# Nanobody variants against segregation and condensation protein B

Target, segregation and condensation protein B from Oscillospiraceae: MNFDACSLLESLLFAAGDSVSAEQLAEIMEISEEQLSDVVSELNADYEARGRALHVLFLEDSYQLCTVEAAFPYIQKLKEPRRKQNLSPAALETLAVVAYHQPVTRSSIEFIRGVNSDGPVNRLIERGLIEENGRLDAPGRPILYVTTQEFLRAFGLSSLSGLPDPVPLRINEEENGQDMDTPEE

Starting nanobody, numbered sequentially rather than by an antibody scheme: DVQLVESGGGLVQPGGSLRLSCAASGFIENIDIMGWFRQAPGKEREFIGAIIVDNGSTFYAVSEKGRFTISRDNSKNTLYLQMNSLRPEDTAVYYCAALRDNPESGSSKIYWGQGTLVTVSS

Modelled complex:
Amino acid sequence: MNFDACSLLESLLFAAGDSVSAEQLAEIMEISEEQLSDVVSELNADYEARGRALHVLFLEDSYQLCTVEAAFPYIQKLKEPRRKQNLSPAALETLAVVAYHQPVTRSSIEFIRGVNSDGPVNRLIERGLIEENGRLDAPGRPILYVTTQEFLRAFGLSSLSGLPDPVPLRINEEENGQDMDTPEE
Amino acid sequence: DVQLVESGGGLVQPGGSLRLSCAASGFIENIDIMGWFRQAPGKEREFIGAIIVDNGSTFYAVSEKGRFTISRDNSKNTLYLQMNSLRPEDTAVYYCAALRDNPESGSSKIYWGQGTLVTVSS
Repeated sequence: MNFDACSLLESLLFAAGDSVSAEQLAEIMEISEEQLSDVVSELNADYEARGRALHVLFLEDSYQLCTVEAAFPYIQKLKEPRRKQNLSPAALETLAVVAYHQPVTRSSIEFIRGVNSDGPVNRLIERGLIEENGRLDAPGRPILYVTTQEFLRAFGLSSLSGLPDPVPLRINEEENGQDMDTPEE
Repeated sequence: DVQLVESGGGLVQPGGSLRLSCAASGFIENIDIMGWFRQAPGKEREFIGAIIVDNGSTFYAVSEKGRFTISRDNSKNTLYLQMNSLRPEDTAVYYCAALRDNPESGSSKIYWGQGTLVTVSS
């Protein structure tokens, strides 16, 4: 091999531009998944020691080359249309419910919020911030929802353990408050 | 229609315990979820926790951190909230709620009780 393992790993993840499974990376690099984990740790330690704005994220058996949280304000400026696509208060509240209570059903989300939540749930799915993840073992077998890797990237988190302490949920006084997530979804 | 009646509220000292009850009556078939909310004076209604009727699974607001326990007696259609280590900030009107789902129409409705006042003060 003409490259050290850290350099090869960085190149593969850069070229991929997205997450790559640990199994696939280990196969390509001709090492074990345990050895791959060691290479990732070494690469991340090198990034930190040199003050680089990069790190390798491990999530759900996959690796992805990402930017560090400290770079987030600068990267936000790069994304022109983000002001036009802000989530409504209803969508943010719904997202918080999923983030802190996942895996959850639509009925559980609606119950926790105290209002119909179909609109916000659909918008979060369209934005790629939540996704279906199995079904509850109950009559009707309702779909369970979880946050996605895109959620973690959008909020600058390496894992769900990095979520702050929750802010108390606000519930509209109206029984069927309109969840009009209308502003420019 | 579903009717919910809370009871067991009252005055309790800080660090104390209290058990609330919620009796459900009327058309209680197809209730999917029952749970508890509270509303302190001048604040918005806040979720506490809930139980899924069919399988007994419970889930709680993260902020409650194990001080509150929800249970249900299926034979009496009664929901309970056990509150321990009470603090003055737990002072609120506590509401029982039930979500009744109609899977054929895809509609659902949340029914609310009248509330029971809990005051935590020395």

The site centred on a target helix bearing Phe111, which was surrounded by binder residues Ile33, Phe37, Phe47, Ala50, Ala97 and Leu99. The binder's CDR2 also reached the target loop from Leu136 to Pro139. All structures and binding changes here were computed, not measured. Each variant was built on the best design so far, called the template.

## 1. I52V

Binder Ile52, in CDR2, only grazed target Leu136. The predicted interface after I52V was less stable. No reliable pose emerged, but shortening the side chain may have weakened an already marginal contact.

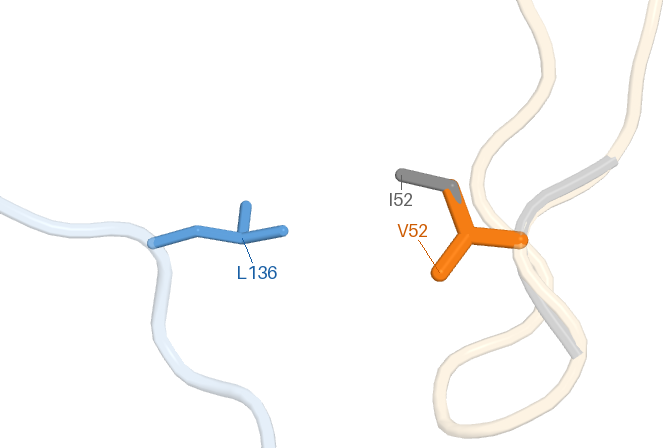
I52V overlaid on the template's pose, with the old side chain gray, the new one orange and target Leu136 blue. Only one of the repeated predictions is pictured each time, with dashes for its possible hydrogen bonds; the text follows the consensus of the predictions, so the two can differ.

## 2. F59L

Binder Phe59, in CDR2, rested against target Ser108 and Ile112. Judged against the template, F59L conferred essentially no change in predicted binding and was not kept. In a shifted pose, leucine met target His101, while binder Glu44 lost its packing against target Arg170. The new contact may have offset the losses.

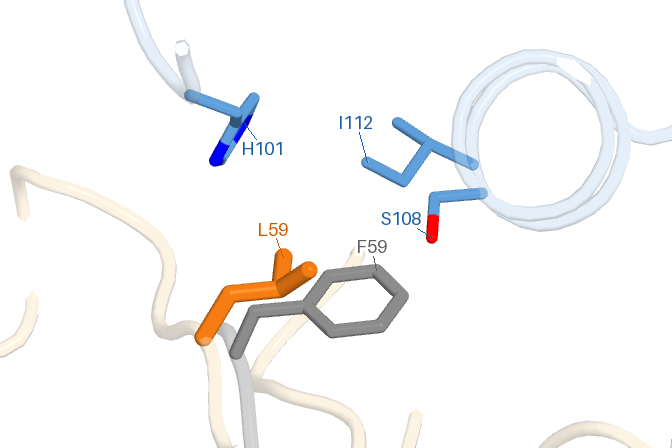
F59L with target His101, Ser108 and Ile112.

## 3. F59H

The same Phe59, lying against target Ser108 and Ile112, became histidine. Checked in silico, F59H looked like a downgrade. Its placement was uncertain, though a polar ring probably suited this partly greasy patch less than phenylalanine or leucine did.

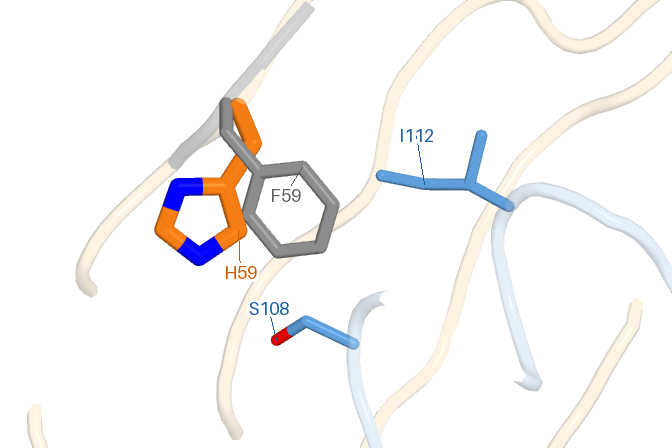
F59H overlaid on the template's pose, with target Ser108 and Ile112.

## 4. I52Y

Binder Ile52, just brushing target Leu136, became tyrosine. Predicted affinity stood above that of the template, and I52Y was carried forward. Tyr52 packed against Leu136, the pose shifted, and binder Asp32 gained a hydrogen bond to target Ser107. The longer side chain likely bridged a gap that isoleucine and valine left open.

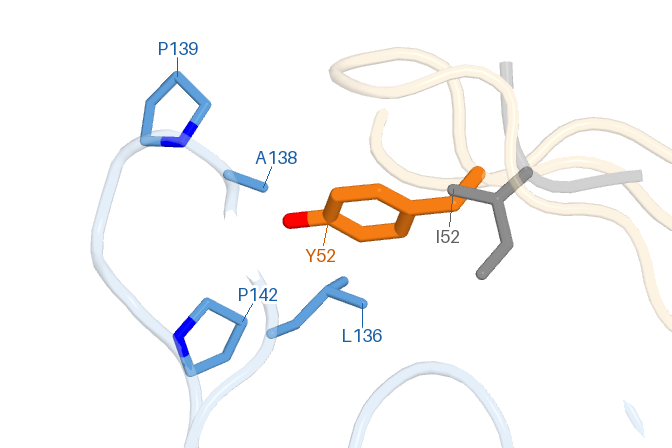
I52Y with target Leu136, Ala138, Pro139 and Pro142.

## 5. A97W + S108R

In CDR3, binder Ala97 touched target Phe111, and binder Ser108 hydrogen-bonded to target Glu110. Following both swaps, modelled affinity decreased sharply, and no dependable pose was found. Tryptophan may have crowded Phe111, but the effects of the swaps could not be separated.

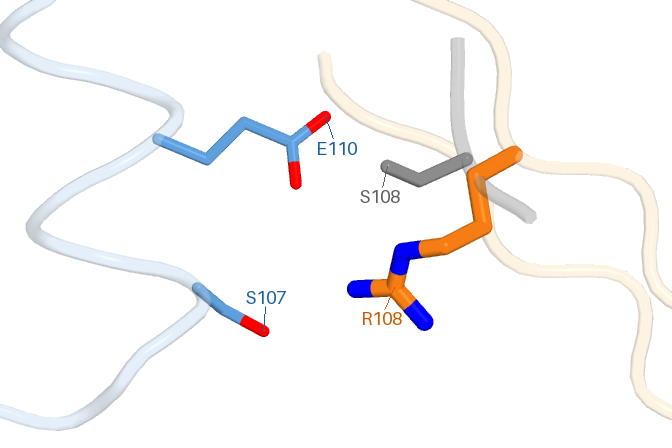
S108R overlaid on the template's pose, with target Ser107 and Glu110.

## 6. Y52F

Binder Tyr52, which lay against target Leu136, lost its hydroxyl. The computed interface was far less stable. With no trustworthy pose the cause remained open, but the result suggested that a ring here also needed a hydrogen-bonding group.

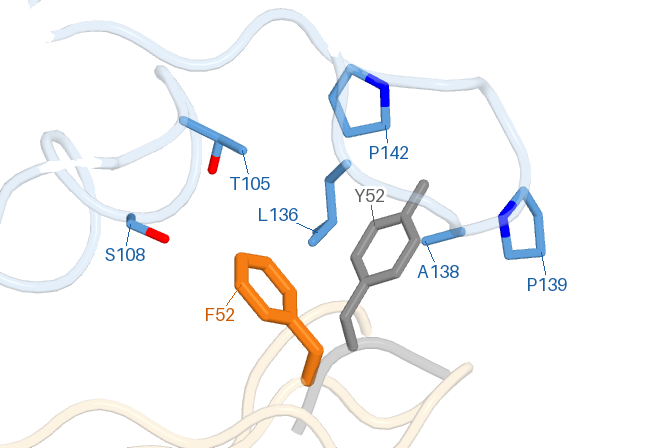
Y52F with target Thr105, Ser108, Leu136 and nearby loop residues.

## 7. A50T

Binder Ala50, in CDR2, sat against target Phe111. Relative to the template, A50T conferred greatly diminished predicted binding. The complex could not be modelled with confidence; threonine's branched, polar side chain perhaps did not fit beside the target ring.

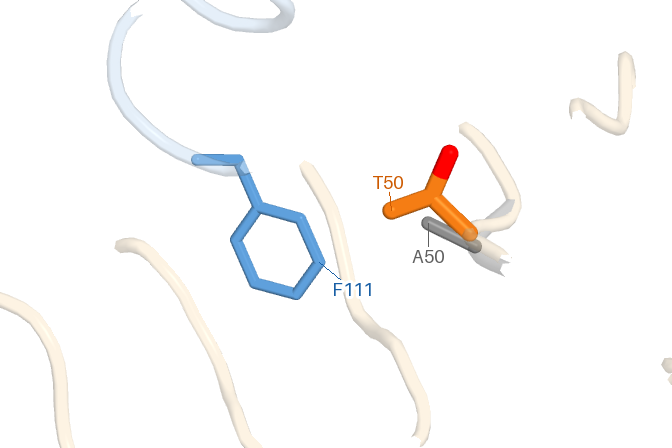
A50T overlaid on the template's pose, with target Phe111.

## 8. L99R

Binder Leu99, in CDR3, leaned on target Glu110 and Phe111. In silico, L99R looked like a step down, and no pose was convincing. Arginine could in principle pair with Glu110, but losing nonpolar cover for Phe111 probably cost more.

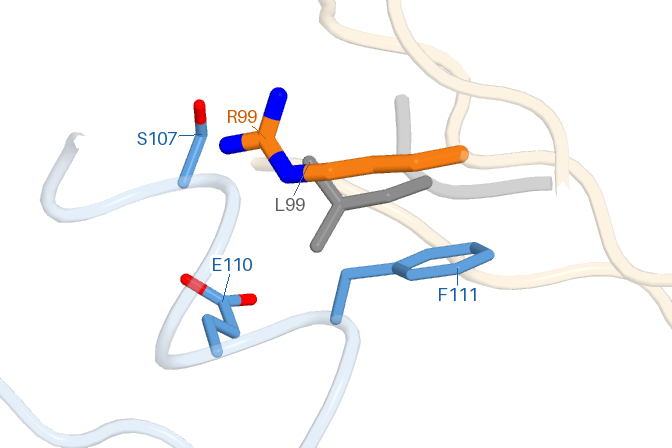
L99R with target Ser107, Glu110 and Phe111.

## 9. N55D

Binder Asn55, in CDR2, hydrogen-bonded to the backbone of target Asp137. Predicted affinity after N55D stood far below the template's. The binding geometry was unresolved, but a negative charge beside Asp137 may have been repelled.

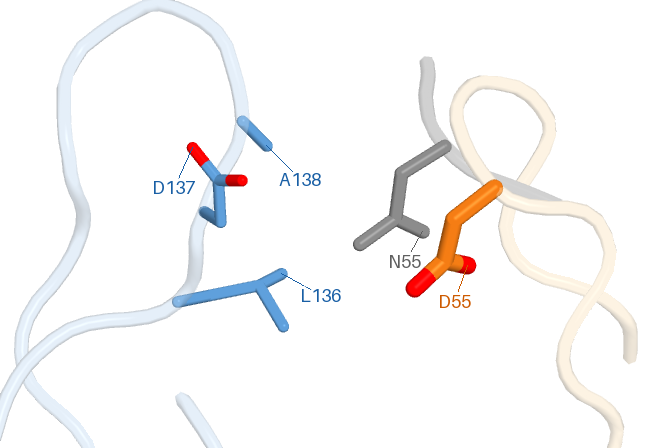
N55D with target Leu136, Asp137 and Ala138.

## 10. N55I

Binder Asn55, with its bond to the target's Asp137 backbone, next became isoleucine. Computed affinity increased, and N55I joined I52Y in the template. Ile55 nestled against target Leu136 and Ala138, so nonpolar packing apparently more than repaid the lost hydrogen bond. This also pointed to charge as aspartate's likely problem.

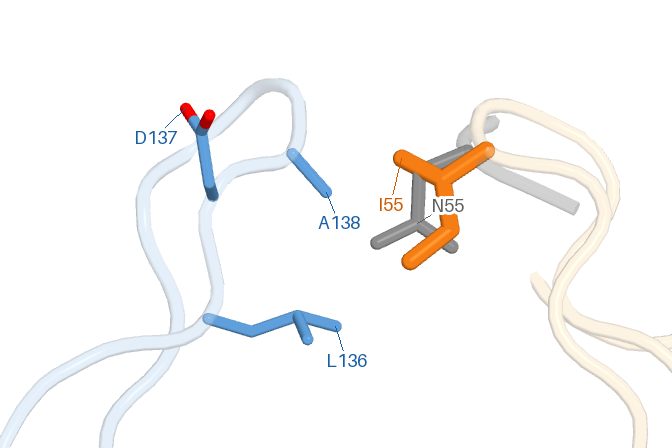
N55I with target Leu136, Asp137 and Ala138.

## 11. S57E + D101K

Binder Ser57, in CDR2, had no lasting target contact, and binder Asp101, in CDR3, only skimmed target Ser107. After both swaps the predicted interface was more stable, and both entered the template. Lys101 hydrogen-bonded to Ser107, while Glu57 just reached target Leu136. The new bond may have helped, but neither swap was tested alone.

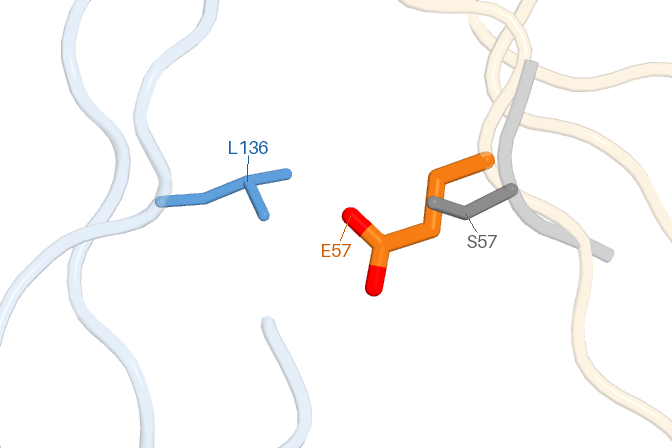
S57E with target Leu136.

## 12. Y52W

In this template, binder Tyr52 hydrogen-bonded to target Thr105 and Ser108 besides touching Leu136. Y52W conferred no clear change in modelled binding, so tyrosine stayed. Tryptophan kept the bond to target Ser108 and packed against target Thr105, Ser107 and Leu136, but the pose moved and binder Asp32 lost its bond to Ser107. Broader packing seemingly balanced the lost hydrogen bonding.

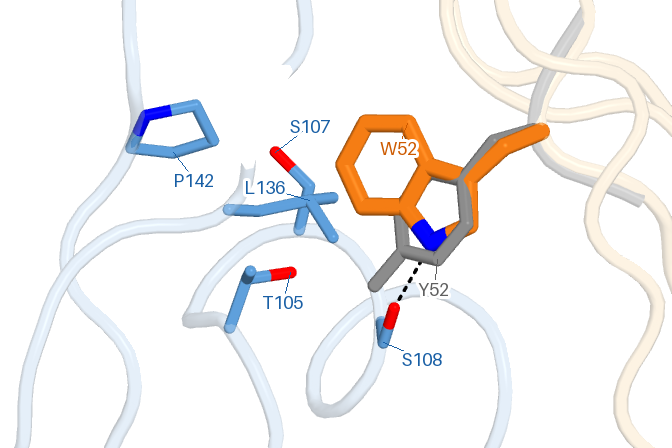
Y52W with target Thr105, Ser107, Ser108, Leu136 and Pro142.

## 13. D54R

Binder Asp54, in CDR2, lay against target Pro139. Checked computationally, D54R looked like a downgrade. Arginine touched the same proline, so the contacts did not explain the loss.

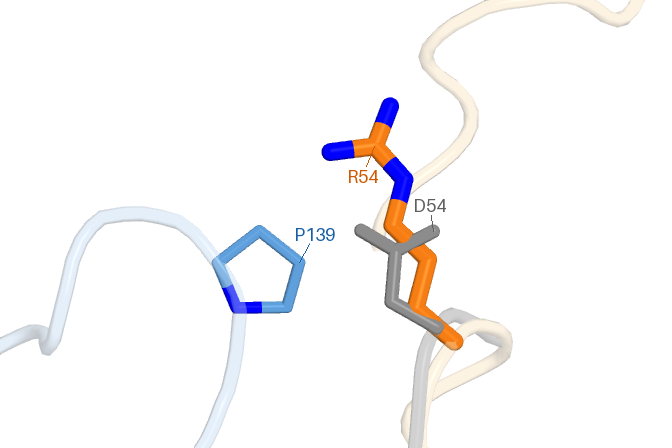
D54R with target Pro139.

## 14. G35H

Binder Gly35, in CDR1, made only glancing contact with target Phe111. Expected affinity after G35H stood far below that of the template. No credible pose resulted; histidine likely took up room that Phe111 needed.

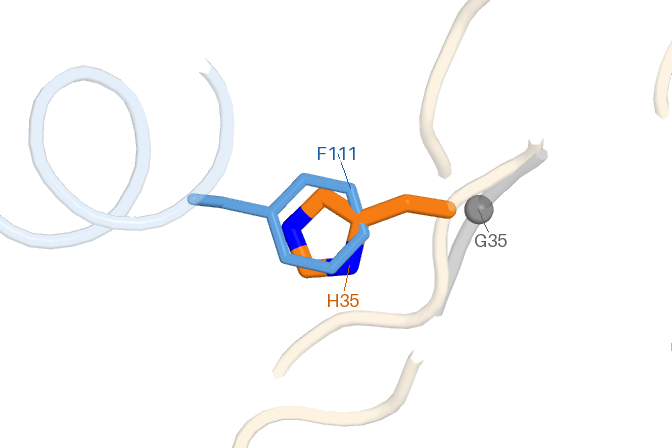
G35H overlaid on the template's pose, with target Phe111.

## 15. S108E

Binder Ser108 hydrogen-bonded to target Glu110. Following S108E, predicted affinity decreased. The glutamate bonded to target Ser107 and packed against it and Glu110, but this brought like charges together, and binder Asp32 lost its own bond to Ser107. Those costs probably outweighed the added contacts.

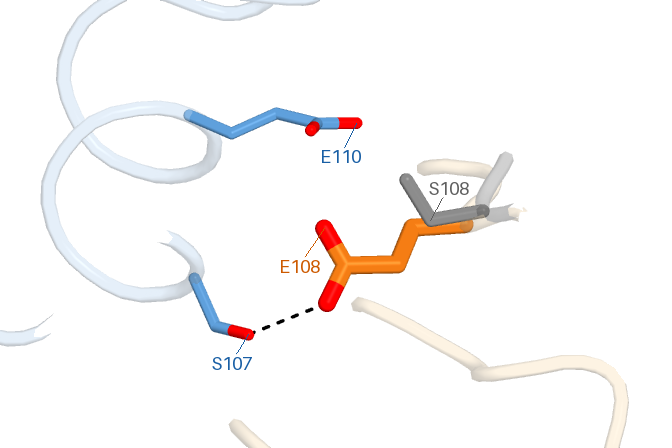
S108E with target Ser107 and Glu110.

## The resulting design

The best design was variant 11, carrying I52Y + N55I + S57E + D101K: DVQLVESGGGLVQPGGSLRLSCAASGFIENIDIMGWFRQAPGKEREFIGAIYVDIGETFYAVSEKGRFTISRDNSKNTLYLQMNSLRPEDTAVYYCAALRKNPESGSSKIYWGQGTLVTVSS

Its predicted binding was far better than that of the starting nanobody, with moderate confidence in the modelled interface.

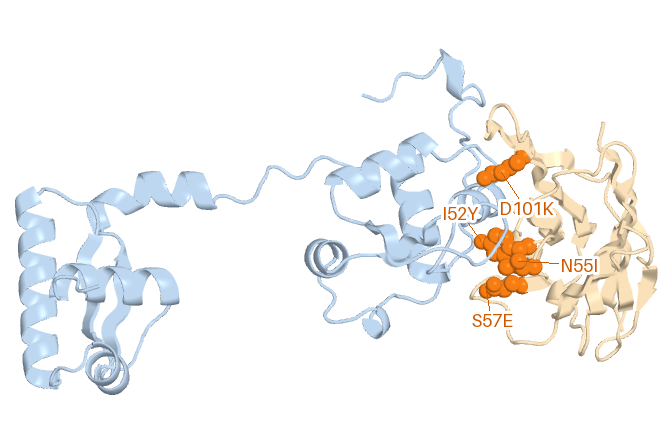
The final complex, with the target pale blue, the binder pale orange and side chains that differ from the start as orange spheres.

## What this target wants from a binder

The predictions favored a nonpolar pocket for target Phe111, lined by binder Ile33, Phe37, Phe47 and Leu99, with small Gly35, Ala50 and probably Ala97 leaving room for the ring. Nearby, binder position 59 did best with a hydrophobic side chain, phenylalanine or leucine.

Beside target Leu136, they favored an aromatic hydrogen-bond donor at binder position 52, either tyrosine or tryptophan, and nonpolar isoleucine at 55. Binder Asp32 and Lys101 supplied hydrogen bonds to target Ser107, and binder Ser108 to target Glu110, although Lys101 was assessed only together with Glu57.

They disfavored added bulk or polarity around target Phe111, acidic side chains at binder positions 55 and 108 (near target Asp137 and Glu110), and, for unclear reasons, arginine at binder position 54.